# Tuning a minibinder against a Paracoccus barstar family protein

The target is a barstar family protein from Paracoccus: MTNSLVTIDGDAIPSWQAFHDTFSTKLGFPDFYGRNMDAWIDCMSSLGDADGGLTSVHLAPGEVLTIRVTDQKALQDRHPDIWAGLVDGAAFVNWRAIESGNRALIALAYHD

Starting minibinder: GEHLYLAFPAGDTREALEAFFQKMAKDLLRRLERNGITDPEEQALRVERRREKFDPIADFVLAQQ

Modelled complex:
Amino acid sequence: MTNSLVTIDGDAIPSWQAFHDTFSTKLGFPDFYGRNMDAWIDCMSSLGDADGGLTSVHLAPGEVLTIRVTDQKALQDRHPDIWAGLVDGAAFVNWRAIESGNRALIALAYHD
Amino acid sequence: GEHLYLAFPAGDTREALEAFFQKMAKDLLRRLERNGITDPEEQALRVERRREKFDPIADFVLAQQ
Repeated sequence: MTNSLVTIDGDAIPSWQAFHDTFSTKLGFPDFYGRNMDAWIDCMSSLGDADGGLTSVHLAPGEVLTIRVTDQKALQDRHPDIWAGLVDGAAFVNWRAIESGNRALIALAYHD
Repeated sequence: GEHLYLAFPAGDTREALEAFFQKMAKDLLRRLERNGITDPEEQALRVERRREKFDPIADFVLAQQ
């Protein structure tokens, strides 16, 4: 896999169930995925681990996964808890990586 | 237009950034305990090292306000 971009449609996420469906499908989380943000953080933290079994997408050294969010304002306005969860979860993954001496793994792309 | 953001905590106040750090510190302590690192002085040192990396970036975020 050489693709370092995943696009999610903010209009297609009306619930936490849809959030977890979207990410587990697009990034290949395992069948036992716990469908909560702690589990999301664990799965996403494994992006830099080519031997990990928690995602089907793996980043080369120095590569960043860009999460492009279309219709971000609609997501934020309608479901501010989900938007904040995505932002805080991604930030948590990045800080966990940085604290371990590694580079940040996740960037967000959206219109403002 | 569309912009690229390195992911930062959603809140951009000092209070929100501190709350985020405290969540990270709790997560760190749980992982240390799970791995048998229970000495309070060692735990405090590990949290302090994380604080040293976090605070300059938090200060940068606050300066953008």

All structures and binding effects here are computed, and only experiments could confirm them.

## Step 1: G1Y, A7S, K53F

The binder's Gly1 grazes the target's tail, Ala7 rests on target Ala90, and Lys53 hydrogen-bonds to target Glu99's backbone. What happens when all three change?

Prediction: The changes impair binding, and the starting design remains the incumbent, the best so far. No reliable pose emerges. Phenylalanine cannot donate lysine's hydrogen bond, one possible cost.

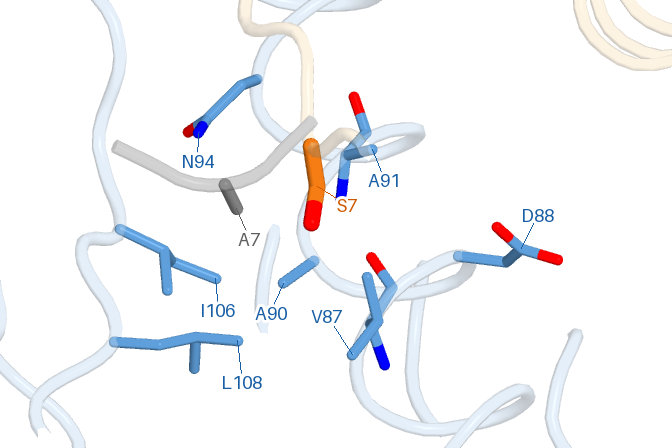
A7S near target Ala90 and Asn94, overlaid on the earlier pose, with the old side chain gray, the new orange and target residues blue. Each close-up shows one of several predicted models, with close polar atoms joined by dashes; only those that persist from model to model count as bonds in the text.

## Step 2: G1K, R50E

The binder's Gly1 makes little contact, while Arg50, in its second helix, lies against target Glu99. How do these new charges fare?

Prediction: Binding suffers and the pose becomes uncertain. Glu50 may repel the similarly charged Glu99, though G1K could contribute.

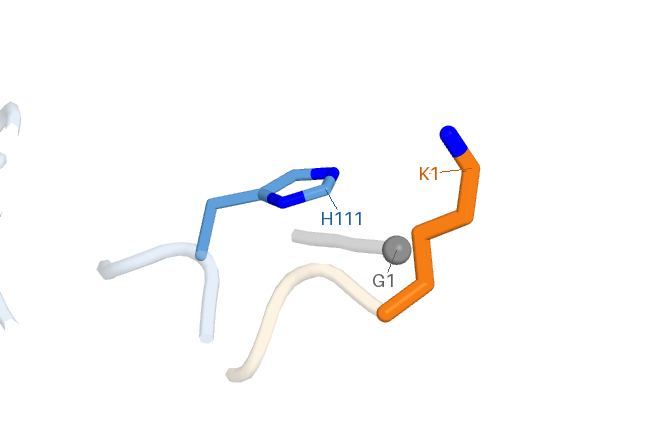
G1K beside target His111.

## Step 3: P9L, K53P

Binder loop residue Pro9 touches target Ala91, and helical Lys53 bonds to target Glu99. What does relocating a proline do?

Prediction: It is expected to impair binding, leaving no dependable pose. Proline lacks a backbone NH and may disrupt the second helix.

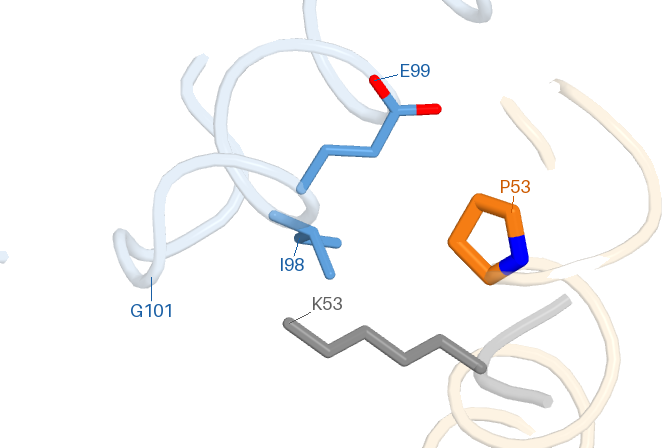
K53P near target Ile98 and Glu99.

## Step 4: P9N, F20Y

Binder Pro9 meets target Ala91, and Phe20, in the first helix, nestles against target Ala91, Phe92 and Trp95. Is added polarity welcome?

Prediction: The pair impairs binding, and placement is unclear. Burying tyrosine's hydroxyl in this nonpolar patch could be costly.

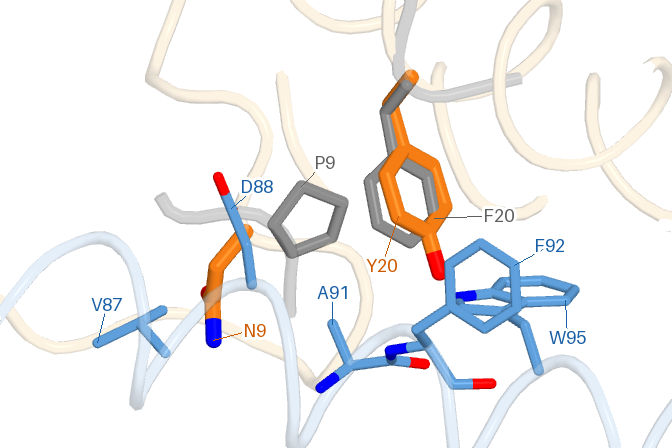
F20Y and P9N overlaid on the earlier pose, near target Ala91, Phe92 and Trp95.

## Step 5: L4R, F54V

Leu4, on the binder's strand, covers target Ala107 and Ala109; Phe54 leans on target Trp95. What follows from replacing both?

Prediction: Binding is about unchanged, so the incumbent stays. The pose shifts: Arg4 forms a salt bridge with target Asp112 and Val54 meets target Ile98, while binder Glu2 loses its bridge to target Arg68. Gains and losses may cancel.

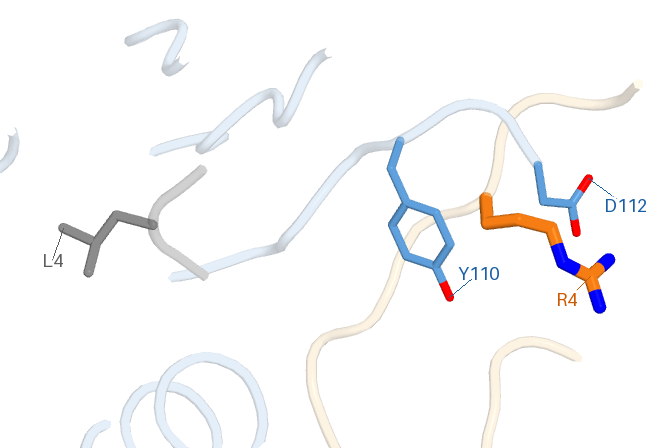
L4R with target Tyr110 and Asp112, the old binder overlaid on the new pose.

## Step 6: L4F, L6Y

The binder's Leu4 and Leu6 contact target Ala107, Ala109 and Ala104. How do aromatic rings compare?

Prediction: They impair binding, with no trustworthy pose. Their bulk may crowd the pairing of binder and target strands.

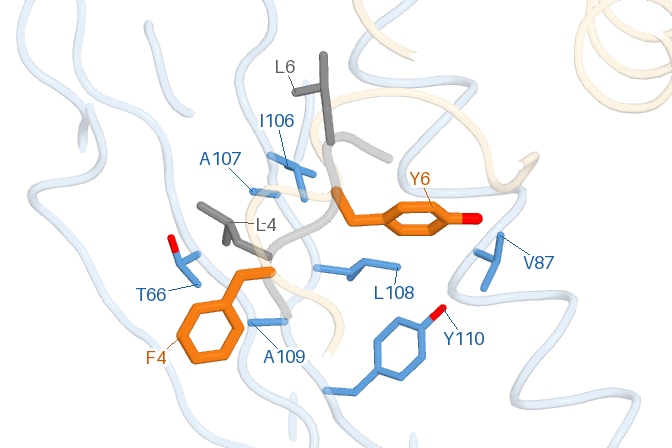
L4F and L6Y near target Ala107, Leu108 and Ala109.

## Step 7: E2K, K23E

Binder Glu2 forms a salt bridge with target Arg68, and Lys23 brushes target Phe92. What if both charges flip?

Prediction: The reversal impairs binding and leaves the pose unresolved. Lys2 would face a positive arginine, a plausible penalty.

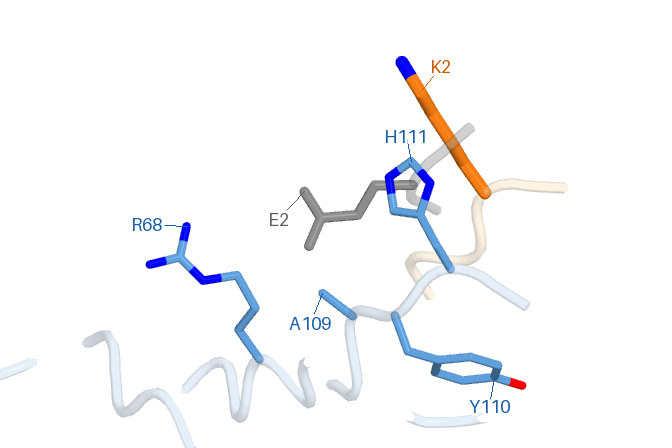
E2K near target Arg68 and His111.

## Step 8: F20M

Binder Phe20 sits against target Ala91, Phe92 and Trp95. Can methionine, also hydrophobic, stand in?

Prediction: This change alone impairs binding, and no clear pose results. The patch probably favors a flat, rigid ring over a flexible chain.

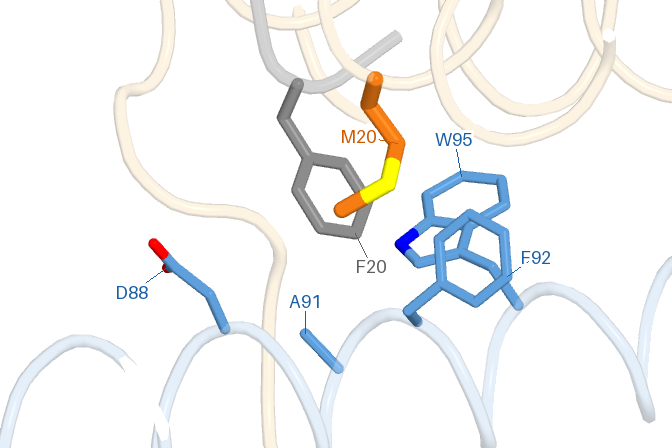
F20M beside target Ala91, Phe92 and Trp95.

## Step 9: R31L

Binder Arg31 lies close to another positive residue, target Arg96. What does removing its charge do?

Prediction: Binding is impaired and the pose is in doubt. The existing contacts do not explain why.

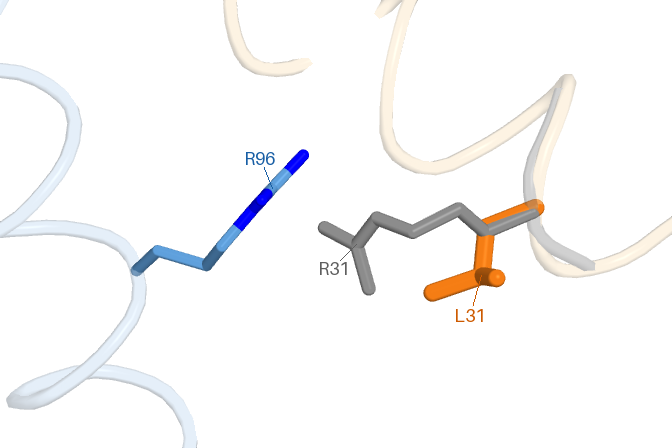
R31L near target Arg96, overlaid on the earlier pose.

## Step 10: F20Q, K23L

Binder Phe20 covers the target's nonpolar patch, and Lys23 skims its Phe92. What if the hydrophobic side chain trades places?

Prediction: The changes impair binding, without a settled pose. Losing Phe20's ring is a likely cause, as with methionine.

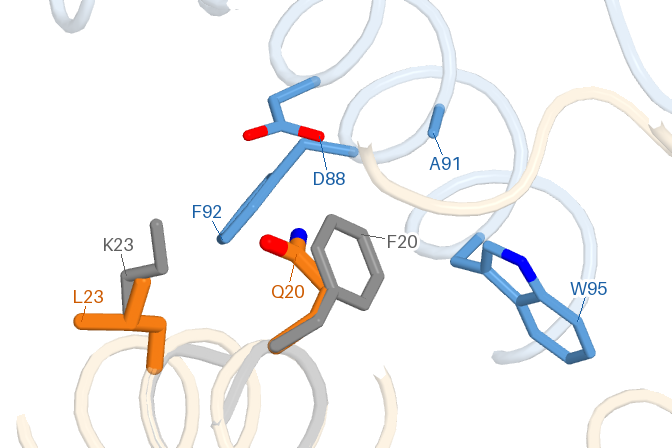
F20Q and K23L overlaid on the earlier pose, near target Asp88, Phe92 and Trp95.

## Step 11: R50Y

Binder Arg50 rests against target Glu99. How does tyrosine fare here?

Prediction: It greatly improves binding and gives a new incumbent. Tyr50 lies against target Trp95 and Glu99 and hydrogen-bonds to Trp95's backbone. Binder Leu28 and Arg46 also reach Glu99, the latter through a salt bridge. A ring tipped with a hydroxyl seems to satisfy both nonpolar and polar needs.

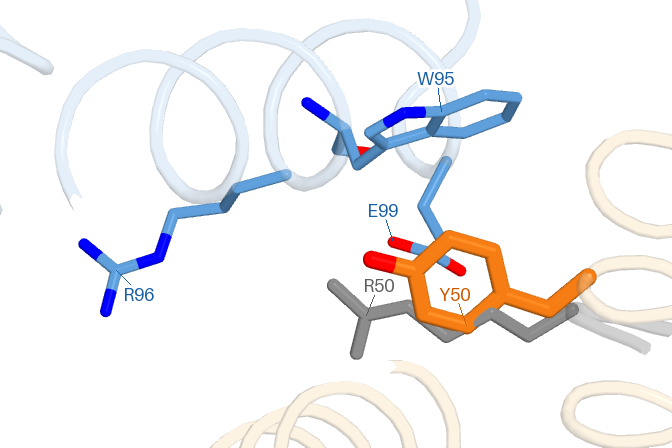
R50Y with target Trp95, Arg96 and Glu99.

## Step 12: G1A, E2L, Y50W

Binder Gly1 now has no stable contact, Glu2 touches target His111, and Tyr50 bonds to target Trp95. What does a more hydrophobic trio bring?

Prediction: Together they impair binding. Ala1 gains backbone bonds to target Asp112 and Leu2 still touches His111. Trp50 keeps the packing but loses the hydrogen bond, which may outweigh those gains.

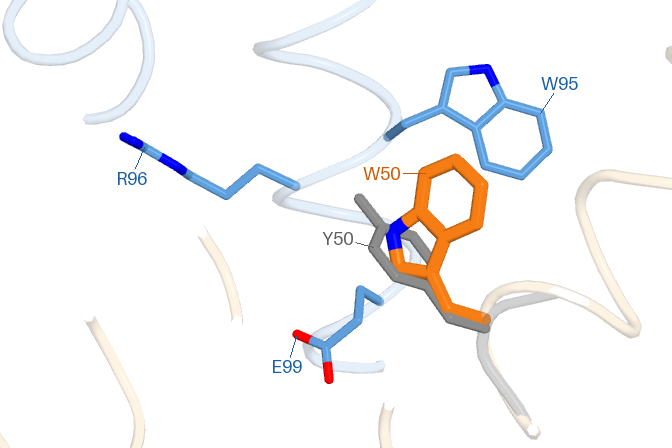
Y50W with target Trp95 and Glu99.

## Step 13: H3R, K23R

Binder His3 hydrogen-bonds to target Asp112 and to Tyr110's backbone; Lys23 grazes target Phe92. What do two arginines do?

Prediction: They improve binding, and both are kept. Arg3 forms a salt bridge with Asp112, while Arg23 bridges to target Asp88 and lies on Phe92. Charge pairing probably offsets the contacts that binder Ala10 loses.

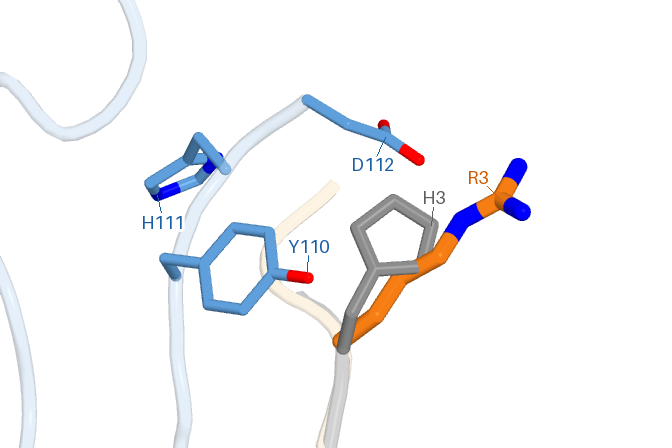
H3R with target Tyr110 and Asp112.

## Step 14: L4V

Binder Leu4 touches target Ala107. Does a shorter side chain matter?

Prediction: Binding holds roughly level, and leucine stays. Val4 only skims the target strand, suggesting that this packing contributes little.

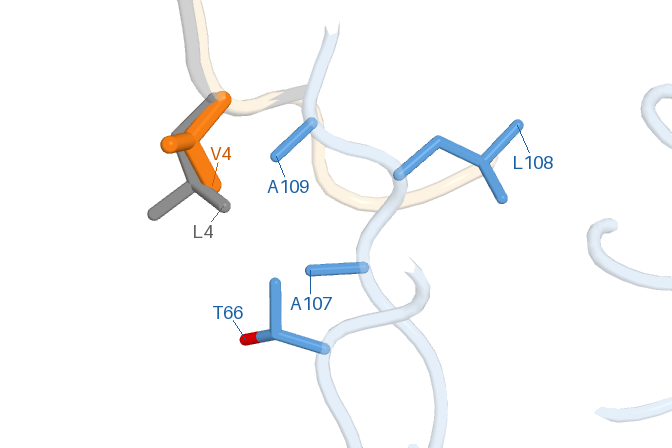
L4V near target Ala107 and Ala109.

## Step 15: L6I, I57V

Binder Leu6 meets target Ala104, and Ile57 meets target Trp95. How do similar aliphatic residues compare?

Prediction: They make little difference to binding and are not adopted. Ile6 contacts target Ala107 and Val57 retains Trp95, so both sites appear tolerant.

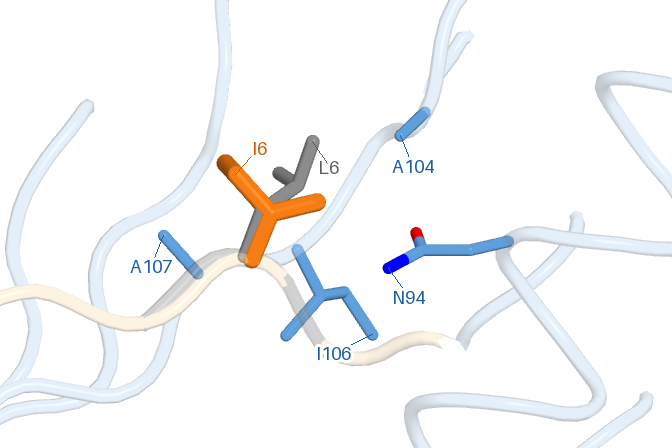
L6I near target Ala104 and Ala107.

## Step 16: G1H, P9Y, F54W

Binder Gly1 and Pro9 lightly touch the target's tail and Ala91, respectively, while Phe54 rests on target Trp95. What do three larger residues bring?

Prediction: The set improves binding and becomes the incumbent. His1 makes a backbone-mediated hydrogen bond with target His111, Tyr9 stays peripheral, and Trp54 remains on Trp95, to which binder Phe8's backbone now bonds. The fit may be closer, but no single change can take the credit.

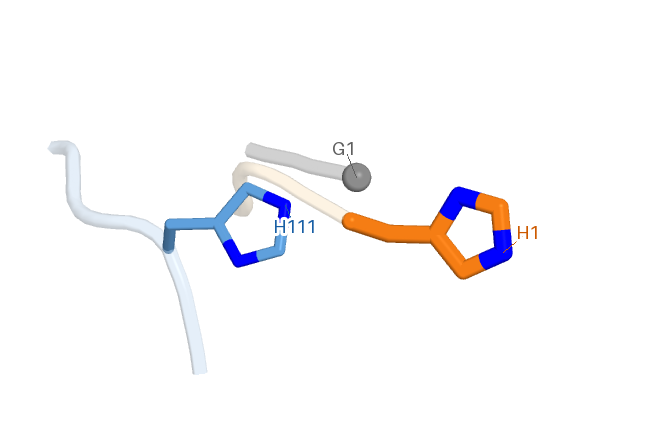
G1H beside target His111.

## Step 17: R23K, Y50Q

Binder Arg23 engages target Asp88 and Phe92; Tyr50 engages target Trp95 and Glu99. Can lysine and glutamine do these jobs?

Prediction: Binding is severely impaired, with no credible pose. Glutamine can hydrogen-bond but lacks the ring, a likely part of the loss.

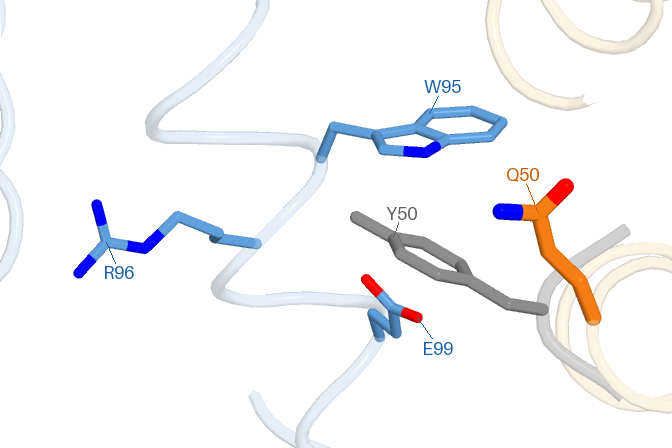
Y50Q near target Trp95 and Glu99.

## Step 18: R31Q

Binder Arg31 now lies against target Arg96 and forms a salt bridge with target Glu99. What does a neutral, polar residue do?

Prediction: It sharply impairs binding, and the pose is uncertain. Glutamine and leucine both lack the positive charge, so attraction to Glu99 may outweigh repulsion from Arg96.

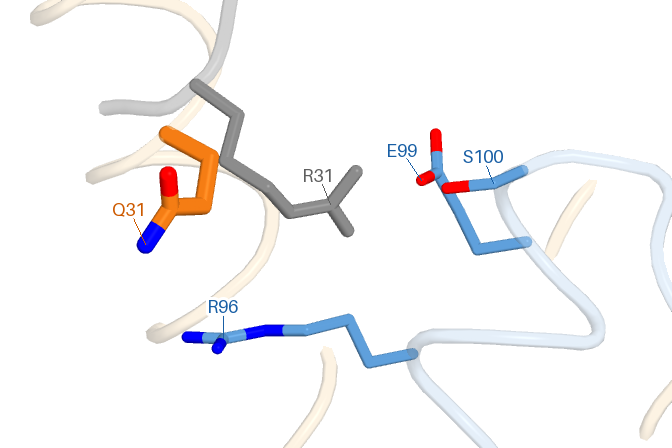
R31Q near target Arg96 and Glu99.

## Step 19: R23K

Binder Arg23 pairs with target Asp88 and lies on Phe92. What does lysine do on its own?

Prediction: It impairs binding, although both contacts survive. Arginine's flat, broad head may serve them better. The loss is smaller than in step 17, implicating Y50Q there.

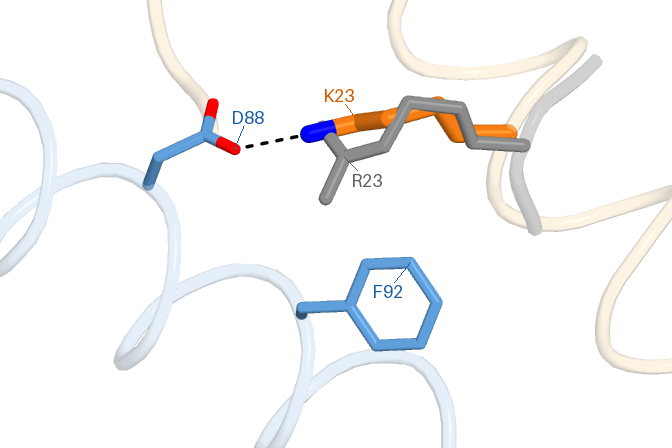
R23K with target Asp88 and Phe92.

## The final design

The best design comes from step 16 and carries G1H, H3R, P9Y, K23R, R50Y and F54W. Its modelled interface is confident, and it is predicted to bind far better than the start.

Final sequence: HERLYLAFYAGDTREALEAFFQRMAKDLLRRLERNGITDPEEQALRVERYREKWDPIADFVLAQQ

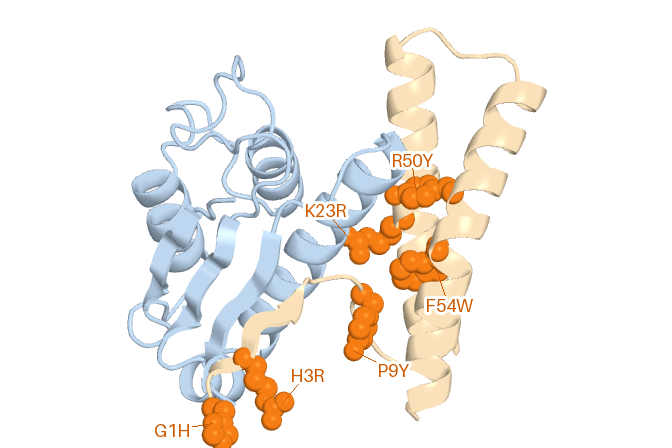
The final complex, with the target pale blue, the binder pale orange and changed side chains as orange spheres.

## What the target wants

The predictions favor a binder strand whose residues 3 and 5 pair with the backbone of target Tyr110 and Leu108. Beside them, binder Glu2 and Arg3 complement target Arg68 and Asp112. Binder positions 4 and 6 tolerate modest aliphatic residues, but not both aromatic rings together.

On the target's helix, Phe92 and Trp95 call for hydrophobic cover from binder Phe20, Met24, Trp54 and Ile57. Tyrosine at binder position 50, offering both a ring and a hydrogen bond, gives the largest predicted gain. Around this core, binder Arg23 pairs with target Asp88, Asp27 with target Arg96, and Arg31 and Arg46 with target Glu99.

The predictions argue against replacing binder Phe20 or Tyr50, neutralizing Arg31 or returning Arg23 to lysine. With less certainty, they also discourage proline in the second helix and charge reversals at positions 2 and 50.